The target is a DUF1684 domain-containing protein from the Terrabacteria group.

Target sequence: MDELQLLDWRRRVHALYAEVRAVRDPHAAWVRWRAERDRLFKTHPQSPLTPEQRAAFTGLEYFPYDPAWRVEGMVEPDPAPEAFTLALREDGTFRMRRFARVRFRLGGASWTLALFWIEGYGGGLFLPFRDATNGDETYGGGRYLLDTIKGADLGGDEGRIVLDFNFAYNPSCAYHPRWHCPLAPEENRLALPVRAGERAFTG

Starting binder sequence: MEEFLRKFVPPKEREPYLEFYRDAEEYAKKHAKSYEDRYRVLREFALEALKSGKKNRNFTFFYINLLSQYFAMEDEERRKSQ

This is the structural model for those sequences.
Amino acid sequence: MDELQLLDWRRRVHALYAEVRAVRDPHAAWVRWRAERDRLFKTHPQSPLTPEQRAAFTGLEYFPYDPAWRVEGMVEPDPAPEAFTLALREDGTFRMRRFARVRFRLGGASWTLALFWIEGYGGGLFLPFRDATNGDETYGGGRYLLDTIKGADLGGDEGRIVLDFNFAYNPSCAYHPRWHCPLAPEENRLALPVRAGERAFTG
Amino acid sequence: MEEFLRKFVPPKEREPYLEFYRDAEEYAKKHAKSYEDRYRVLREFALEALKSGKKNRNFTFFYINLLSQYFAMEDEERRKSQ
Repeated sequence: MDELQLLDWRRRVHALYAEVRAVRDPHAAWVRWRAERDRLFKTHPQSPLTPEQRAAFTGLEYFPYDPAWRVEGMVEPDPAPEAFTLALREDGTFRMRRFARVRFRLGGASWTLALFWIEGYGGGLFLPFRDATNGDETYGGGRYLLDTIKGADLGGDEGRIVLDFNFAYNPSCAYHPRWHCPLAPEENRLALPVRAGERAFTG
Repeated sequence: MEEFLRKFVPPKEREPYLEFYRDAEEYAKKHAKSYEDRYRVLREFALEALKSGKKNRNFTFFYINLLSQYFAMEDEERRKSQ
């Protein structure tokens, strides 16, 4: 049953990120994260890949791990919250609200990204972003760093969140055009090349 | 379509997508059987460009996602104006 397969997929992803949050060595956690993602993409019936892609699959592509891409962000309320409704065709309607901003330091400079709250199902934190690698080294639509409804949660506390760009990953629409994904708005773009996390899919 | 791209594609990257969309629209004028058929034809045009090597996967999959959301937005606007 497709519903039970999706439940199993969700359980495995949530468990994976719980493991990532619990490990003292982020690099070791990243290695395990990649391995489990490759296993799920290759073998799980809810993989976003087609049967043909899975048969040829040899692993997802990533930039080399670099601890400099792991930072802590300070969360603050958005002074001008805005709601977004996106029509995703067969995948229904996606509602999110820009509710906060996260401030962080990276490469000797300060940066800000908008944070979104996904409406429905109790809600969850969503962080899509763009950077200077999109359209070449990485998917043109940008990548996700956090999607807590689906388990992608890197941790944090007391108004701080972990932003480890080594864990940036592709939306499903980067693998096959049958998927319809919310895209990072242009405003949520880092004006630097974030050479960390998942690269453009070539399979 | 141009206004839609401004929301999701940085300015320096827009022209290849607009150029490709214009070519695809010319093809759709000849091959789409109705307004409702346009999305299917435009999507197939993009997939053929990928198959033939004229465009790579990164370009094509992002373009198709943009196309899909653009047409979903247009369909919603048409319903409201009726």

All structures and binding outcomes described here are computed predictions, with no affinity measurements behind them.

The first candidate combines p.Arg6Ile, p.Leu47Val and p.Phe62Trp. In the starting binder, Arg6 and Leu47 only graze target Glu186 and Pro177, respectively, whereas Phe62, on the fourth helix, rests against target loop residues Tyr139, Gly140, Gly141 and Leu183. Predicted binding is diminished by these changes. No reliable bound arrangement emerges. Tryptophan may be too bulky here, but its effect is not isolated.

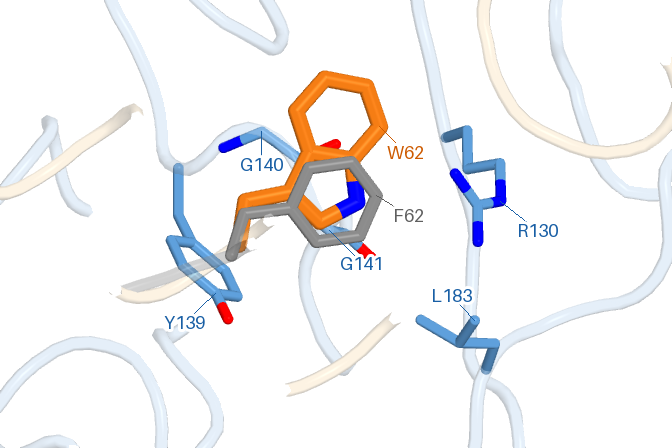
The p.Phe62Trp change, with the old side chain in gray, the new one in orange, and target Arg130, Tyr139, Gly140, Gly141 and Leu183 in blue. The close-ups each come from a single predicted structure, whose polar contacts are dashed; some don't hold up in repeat predictions, and the text doesn't count them.

The change p.Asn58Phe replaces a fourth-helix amide that hydrogen-bonds to the backbone of target Gly135, Thr138 and Gly140. This binder is expected to bind far less avidly than the parent sequence, the best design so far. Its placement is uncertain, probably because a phenyl ring is larger than the amide and cannot supply those bonds.

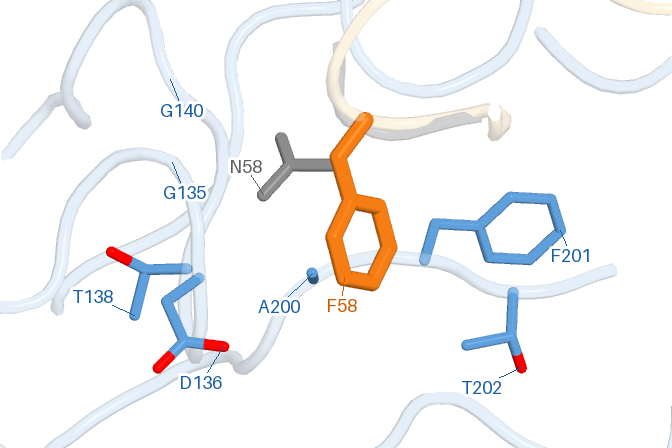
The p.Asn58Phe change beside target Gly135, Asp136, Thr138 and Gly140.

Next, p.Pro10Tyr alters a binder loop residue lying against target Arg189, while p.Phe62Gly removes the ring covering target Gly140 and Gly141. The predicted result is a large loss of binding relative to the parent sequence. No dependable complex is obtained. Glycine would forfeit packing and could destabilize the helix, although the loop change may also contribute.

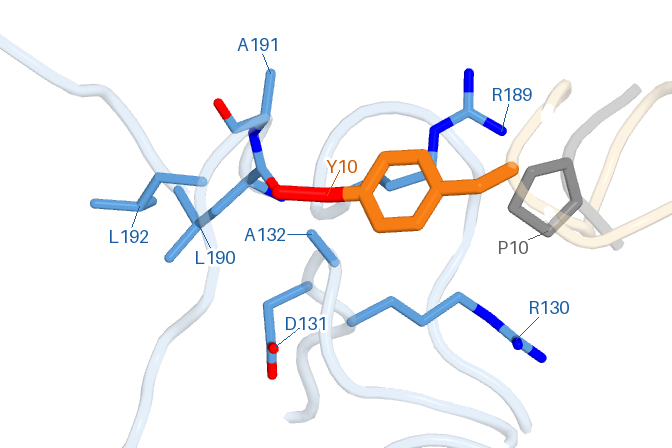
The p.Pro10Tyr change near target Arg130, Asp131 and Arg189.

Binder Phe8, in the first helix, contacts target Leu183 and bonds through its backbone to target Arg130; Ala72, in the fourth, touches target Ala87. When p.Phe8Val and p.Ala72Leu are introduced, the modelled complex is about as tight as before, and the parent sequence is retained. Val8 keeps both interactions, suggesting that a ring is dispensable there. Leu72 meets target Leu88 and Arg89, but binder Gln69 and Ser68 lose their respective interactions with those residues, perhaps cancelling any benefit.

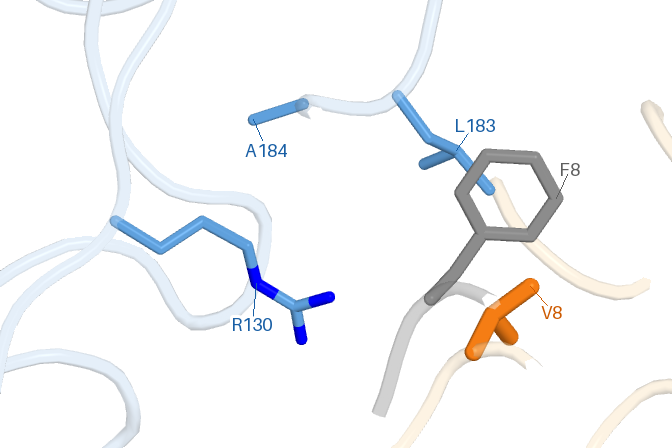
The p.Phe8Val change beside target Arg130, Leu183 and Ala184.

Here p.Glu13Thr, p.Phe62Leu and p.Asn65Phe are examined. Binder Glu13, in the second helix, skims target Asn134, and Phe62 covers the target's glycine pair. Binder Asn65, a helical turn beyond Phe62, touches target Cys173 and Leu183 and hydrogen-bonds to the Cys181 backbone. Computed binding is greatly diminished. The candidate cannot be placed with confidence, plausibly because it gives up both a flat ring and a polar anchor.

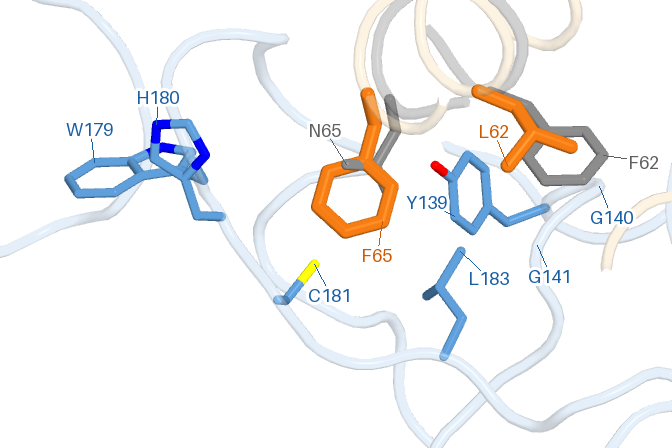
The p.Asn65Phe and p.Phe62Leu changes among target Tyr139, Gly140, Gly141, Cys181 and Leu183.

The changes p.Phe8Gln, p.Phe62Ser and p.Asn65Val each replace a binder residue touching target Leu183. This candidate is predicted to bind much less avidly than the parent sequence. Its contacts are unresolved, but reduced hydrophobic cover around that leucine and loss of the bond to target Cys181 are reasonable explanations.

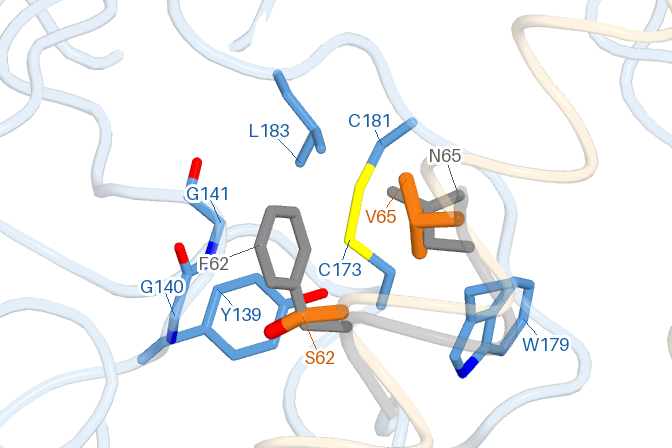
The p.Asn65Val and p.Phe62Ser changes among target Tyr139, Cys173, Cys181 and Leu183.

On its own, p.Phe62Gln substitutes a flexible amide for the ring lying on target Tyr139, Gly140, Gly141 and Leu183. The computed result is a loss of binding relative to the parent sequence. No convincing binding mode is found. Glycines leave their backbone exposed, and a flat aromatic face probably covers it better than glutamine can.

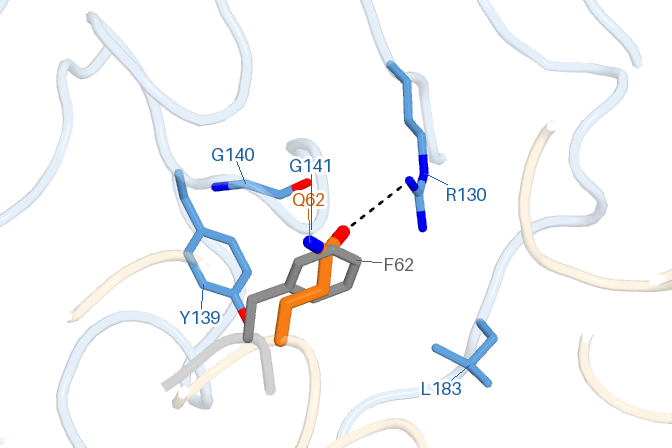
The p.Phe62Gln change beside target Tyr139, Gly140, Gly141 and Leu183.

The change p.Phe62Tyr adds a hydroxyl to the same ring, over the same target loops. When it is introduced, the predicted complex is tighter, and this candidate becomes the parent sequence. Tyr62 preserves the packing and also reaches target Arg130, forming a hydrogen bond, while binder Asn58 rearranges its bonds nearby. The gain likely comes from adding a polar contact without sacrificing the ring's fit.

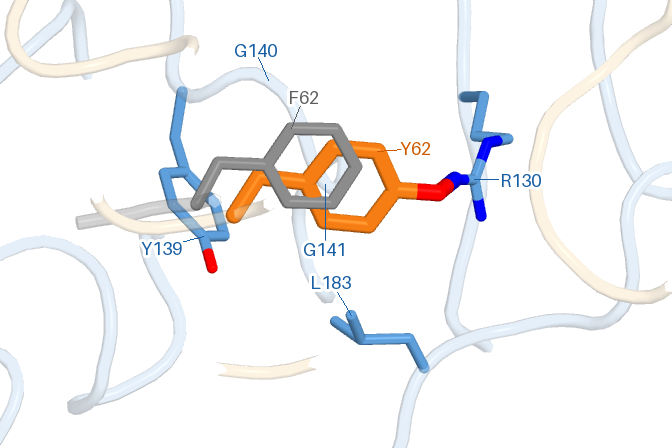
The p.Phe62Tyr change beside target Arg130, Tyr139, Gly140, Gly141 and Leu183.

The next candidate carries p.Phe61Gln and p.Ala72Tyr, both on the fourth helix. Binder Phe61 lies against target Ala174, Tyr175, His176 and Pro177, and Ala72 now touches target Ala87 and Arg89. Predicted binding is diminished by the pair. No trustworthy arrangement results; either lost aromatic packing at position 61 or crowding at position 72 could be responsible.

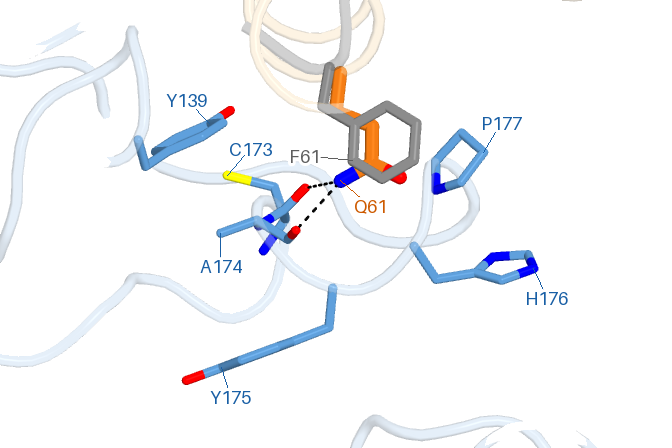
The p.Phe61Gln change beside target Ala174, Tyr175, His176 and Pro177.

The single change p.Phe61Trp enlarges the ring facing target Ala174 through Pro177. The binder is expected to bind far less avidly than the parent sequence. It has no well-defined position on the target, suggesting that this site depends on phenylalanine's size and shape, beyond aromatic character alone.

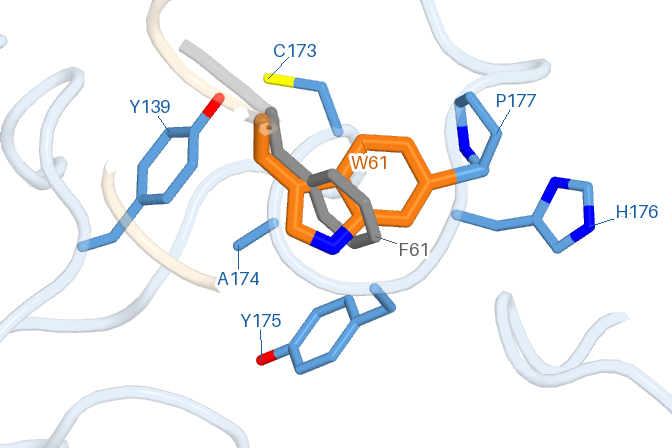
The p.Phe61Trp change beside target Ala174, Tyr175, His176 and Pro177.

Further along that helix, binder Gln69 touches target Leu88 and hydrogen-bonds to the Cys181 backbone, while Met73 brushes target Ala87. For the candidate with p.Gln69Phe and p.Met73Gln, the predicted result is a loss of binding relative to the parent sequence. Phe69 settles among target Leu86, Leu88 and Leu183, and Gln73 makes no persistent contact. The added packing may not repay the missing hydrogen bond, though binder Lys7, Phe8 and Pro10 also lose contacts around target Pro185 and Glu186.

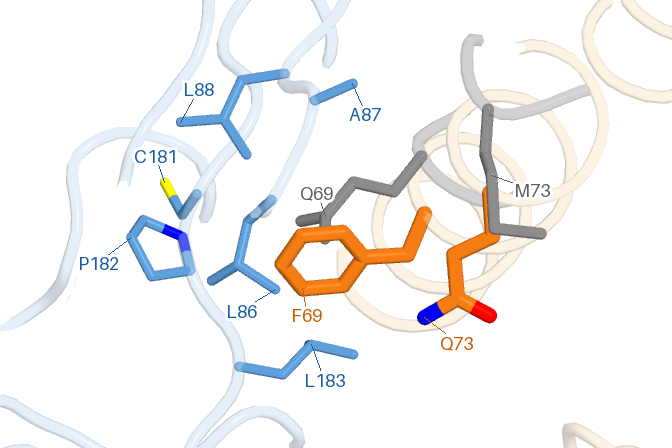
The p.Gln69Phe and p.Met73Gln changes near target Leu86, Ala87, Leu88, Cys181 and Leu183.

Another candidate joins p.Lys7Leu and p.Pro10Ser with p.Met73Gln. Binder Lys7, in the first helix, shares a backbone hydrogen bond with target Glu186; Pro10 now rests on target Arg130, Glu186 and Arg189; and Met73 grazes target Ala87. When these changes are introduced, the modelled complex is tighter, and all three are carried forward. Leu7 keeps the backbone bond, while Ser10 and Gln73 make only glancing contacts. Binder Ser68 gains packing against target Arg89, but Tyr62 loses its bond to target Arg130. These contacts do not readily explain the improvement.

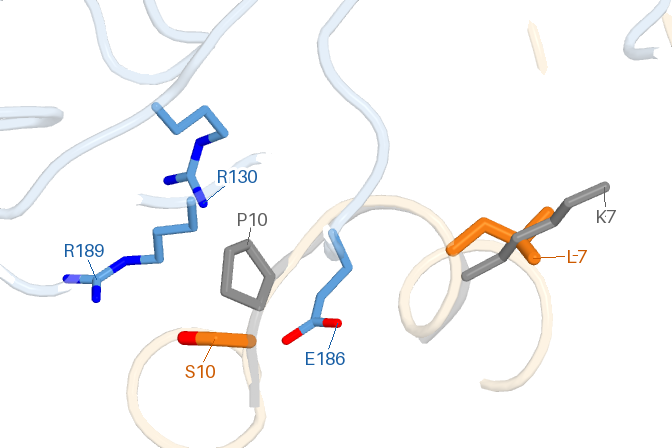
The p.Pro10Ser and p.Lys7Leu changes near target Arg130, Glu186 and Arg189.

Here p.Val9Leu and the reversion p.Tyr62Phe are examined. Val9, in a binder loop, lightly touches target Arg130 and Glu186, and Tyr62 covers target Tyr139, Gly140, Gly141 and Leu183. Predicted binding is enhanced, making this the parent sequence. Both new residues keep their predecessors' contacts, while binder Arg57 and Asn58 gain hydrogen bonds to the backbone of target Thr202 and Gly140, respectively. The tyrosine hydroxyl may have become dispensable once its bond was lost, but neither change can be credited separately.

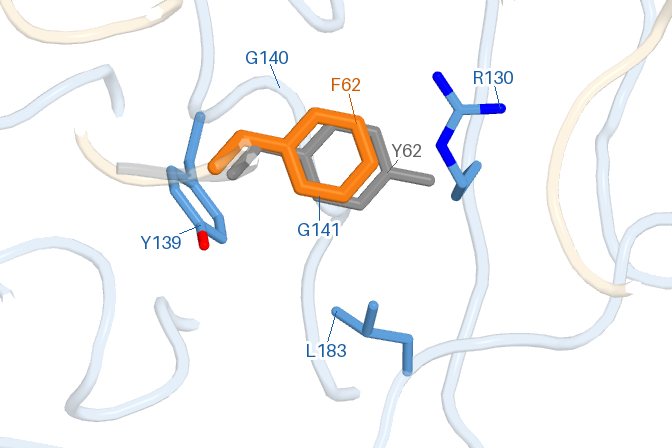
The p.Tyr62Phe change beside target Arg130, Tyr139, Gly140, Gly141 and Leu183.

The change p.Lys12Glu reverses a second-helix charge that has no stable target partner, and p.Gln69Phe replaces the amide engaging target Leu88 and Cys181. A binder with both is expected to bind less avidly than the parent sequence. Glu12 remains unengaged, Phe69 contacts target Leu86 and Leu88, and binder Leu66 parts from target Leu183. Loss of the bond to Cys181 is again a plausible cause.

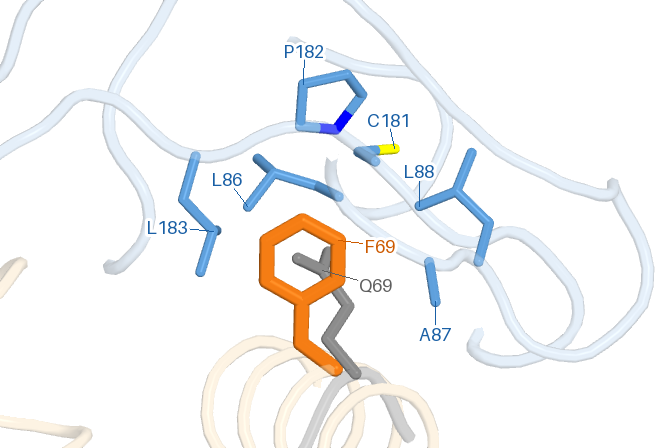
The p.Gln69Phe change near target Leu86, Leu88, Cys181 and Leu183.

A fourth-helix candidate combines p.Phe59Lys, p.Gln69Phe and p.Glu76Leu. Binder Phe59 and Glu76 have no lasting target contacts, whereas Gln69 engages target Leu88 and Cys181. The computed result is a large loss of binding relative to the parent sequence. The binder shifts, bringing Phe69 against target His14 and Leu76 against target Ala18, and its hydrogen bonds to target Thr138 and Thr202 disappear. The new hydrophobic surface may favor a different placement, or Lys59 may disturb the binder's own packing.

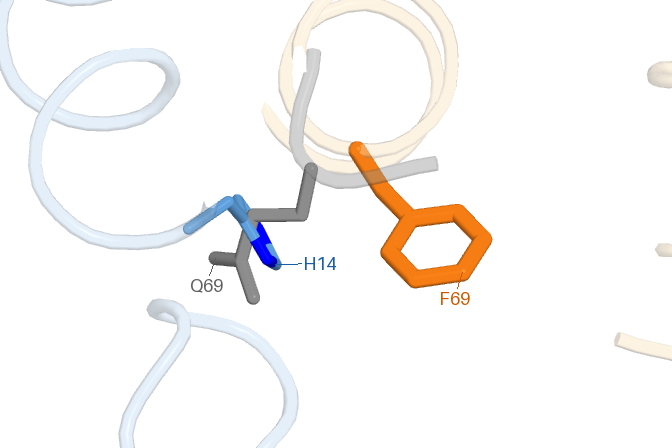
The p.Gln69Phe change near target His14, with the old binder superimposed on the new placement.

The best design overall carries p.Lys7Leu, p.Val9Leu, p.Pro10Ser and p.Met73Gln, with Phe62 restored. Its interface is modelled with confidence, and it is predicted to bind far better than the starting binder.

Final binder sequence: MEEFLRLFLSPKEREPYLEFYRDAEEYAKKHAKSYEDRYRVLREFALEALKSGKKNRNFTFFYINLLSQYFAQEDEERRKSQ

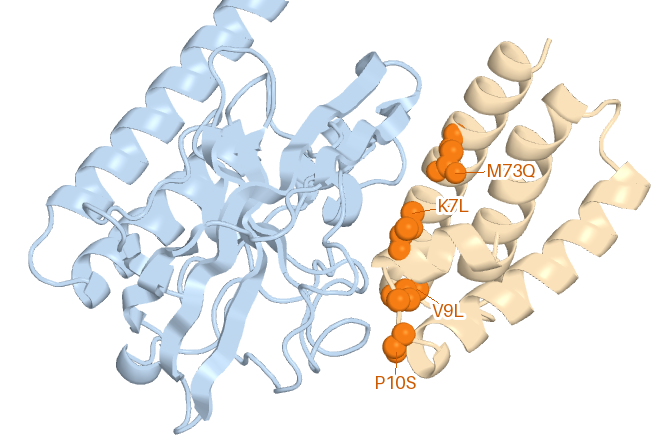
The whole final complex, with the target in pale blue, the binder in pale orange, and side chains that differ from the start as orange spheres.

The predictions favor a binder whose fourth helix carries the interface with a mixture of rings and amides. Phenylalanine suits position 61, against target Ala174 through Pro177. Position 62 suits phenylalanine or tyrosine, depending on the surrounding sequence, over the target's glycine pair and Leu183. Binder Asn58, Asn65 and Gln69 supply hydrogen bonds to the target backbone, the first around Thr138 and Gly140 and the others at Cys181. Binder Arg57 and Ser68 add polar contacts, although alternatives there are untested.

The periphery appears more permissive: the predictions favor Leu7, Leu9, Ser10 and Gln73 in combination, without establishing their individual contributions. They disfavor tryptophan at position 61, glutamine at 62 and phenylalanine at 58. On the less direct evidence of combined changes, they also advise against small, aliphatic or oversized side chains at 62, removing the ring at 61, and trading the amides at 65 and 69 for hydrophobic groups.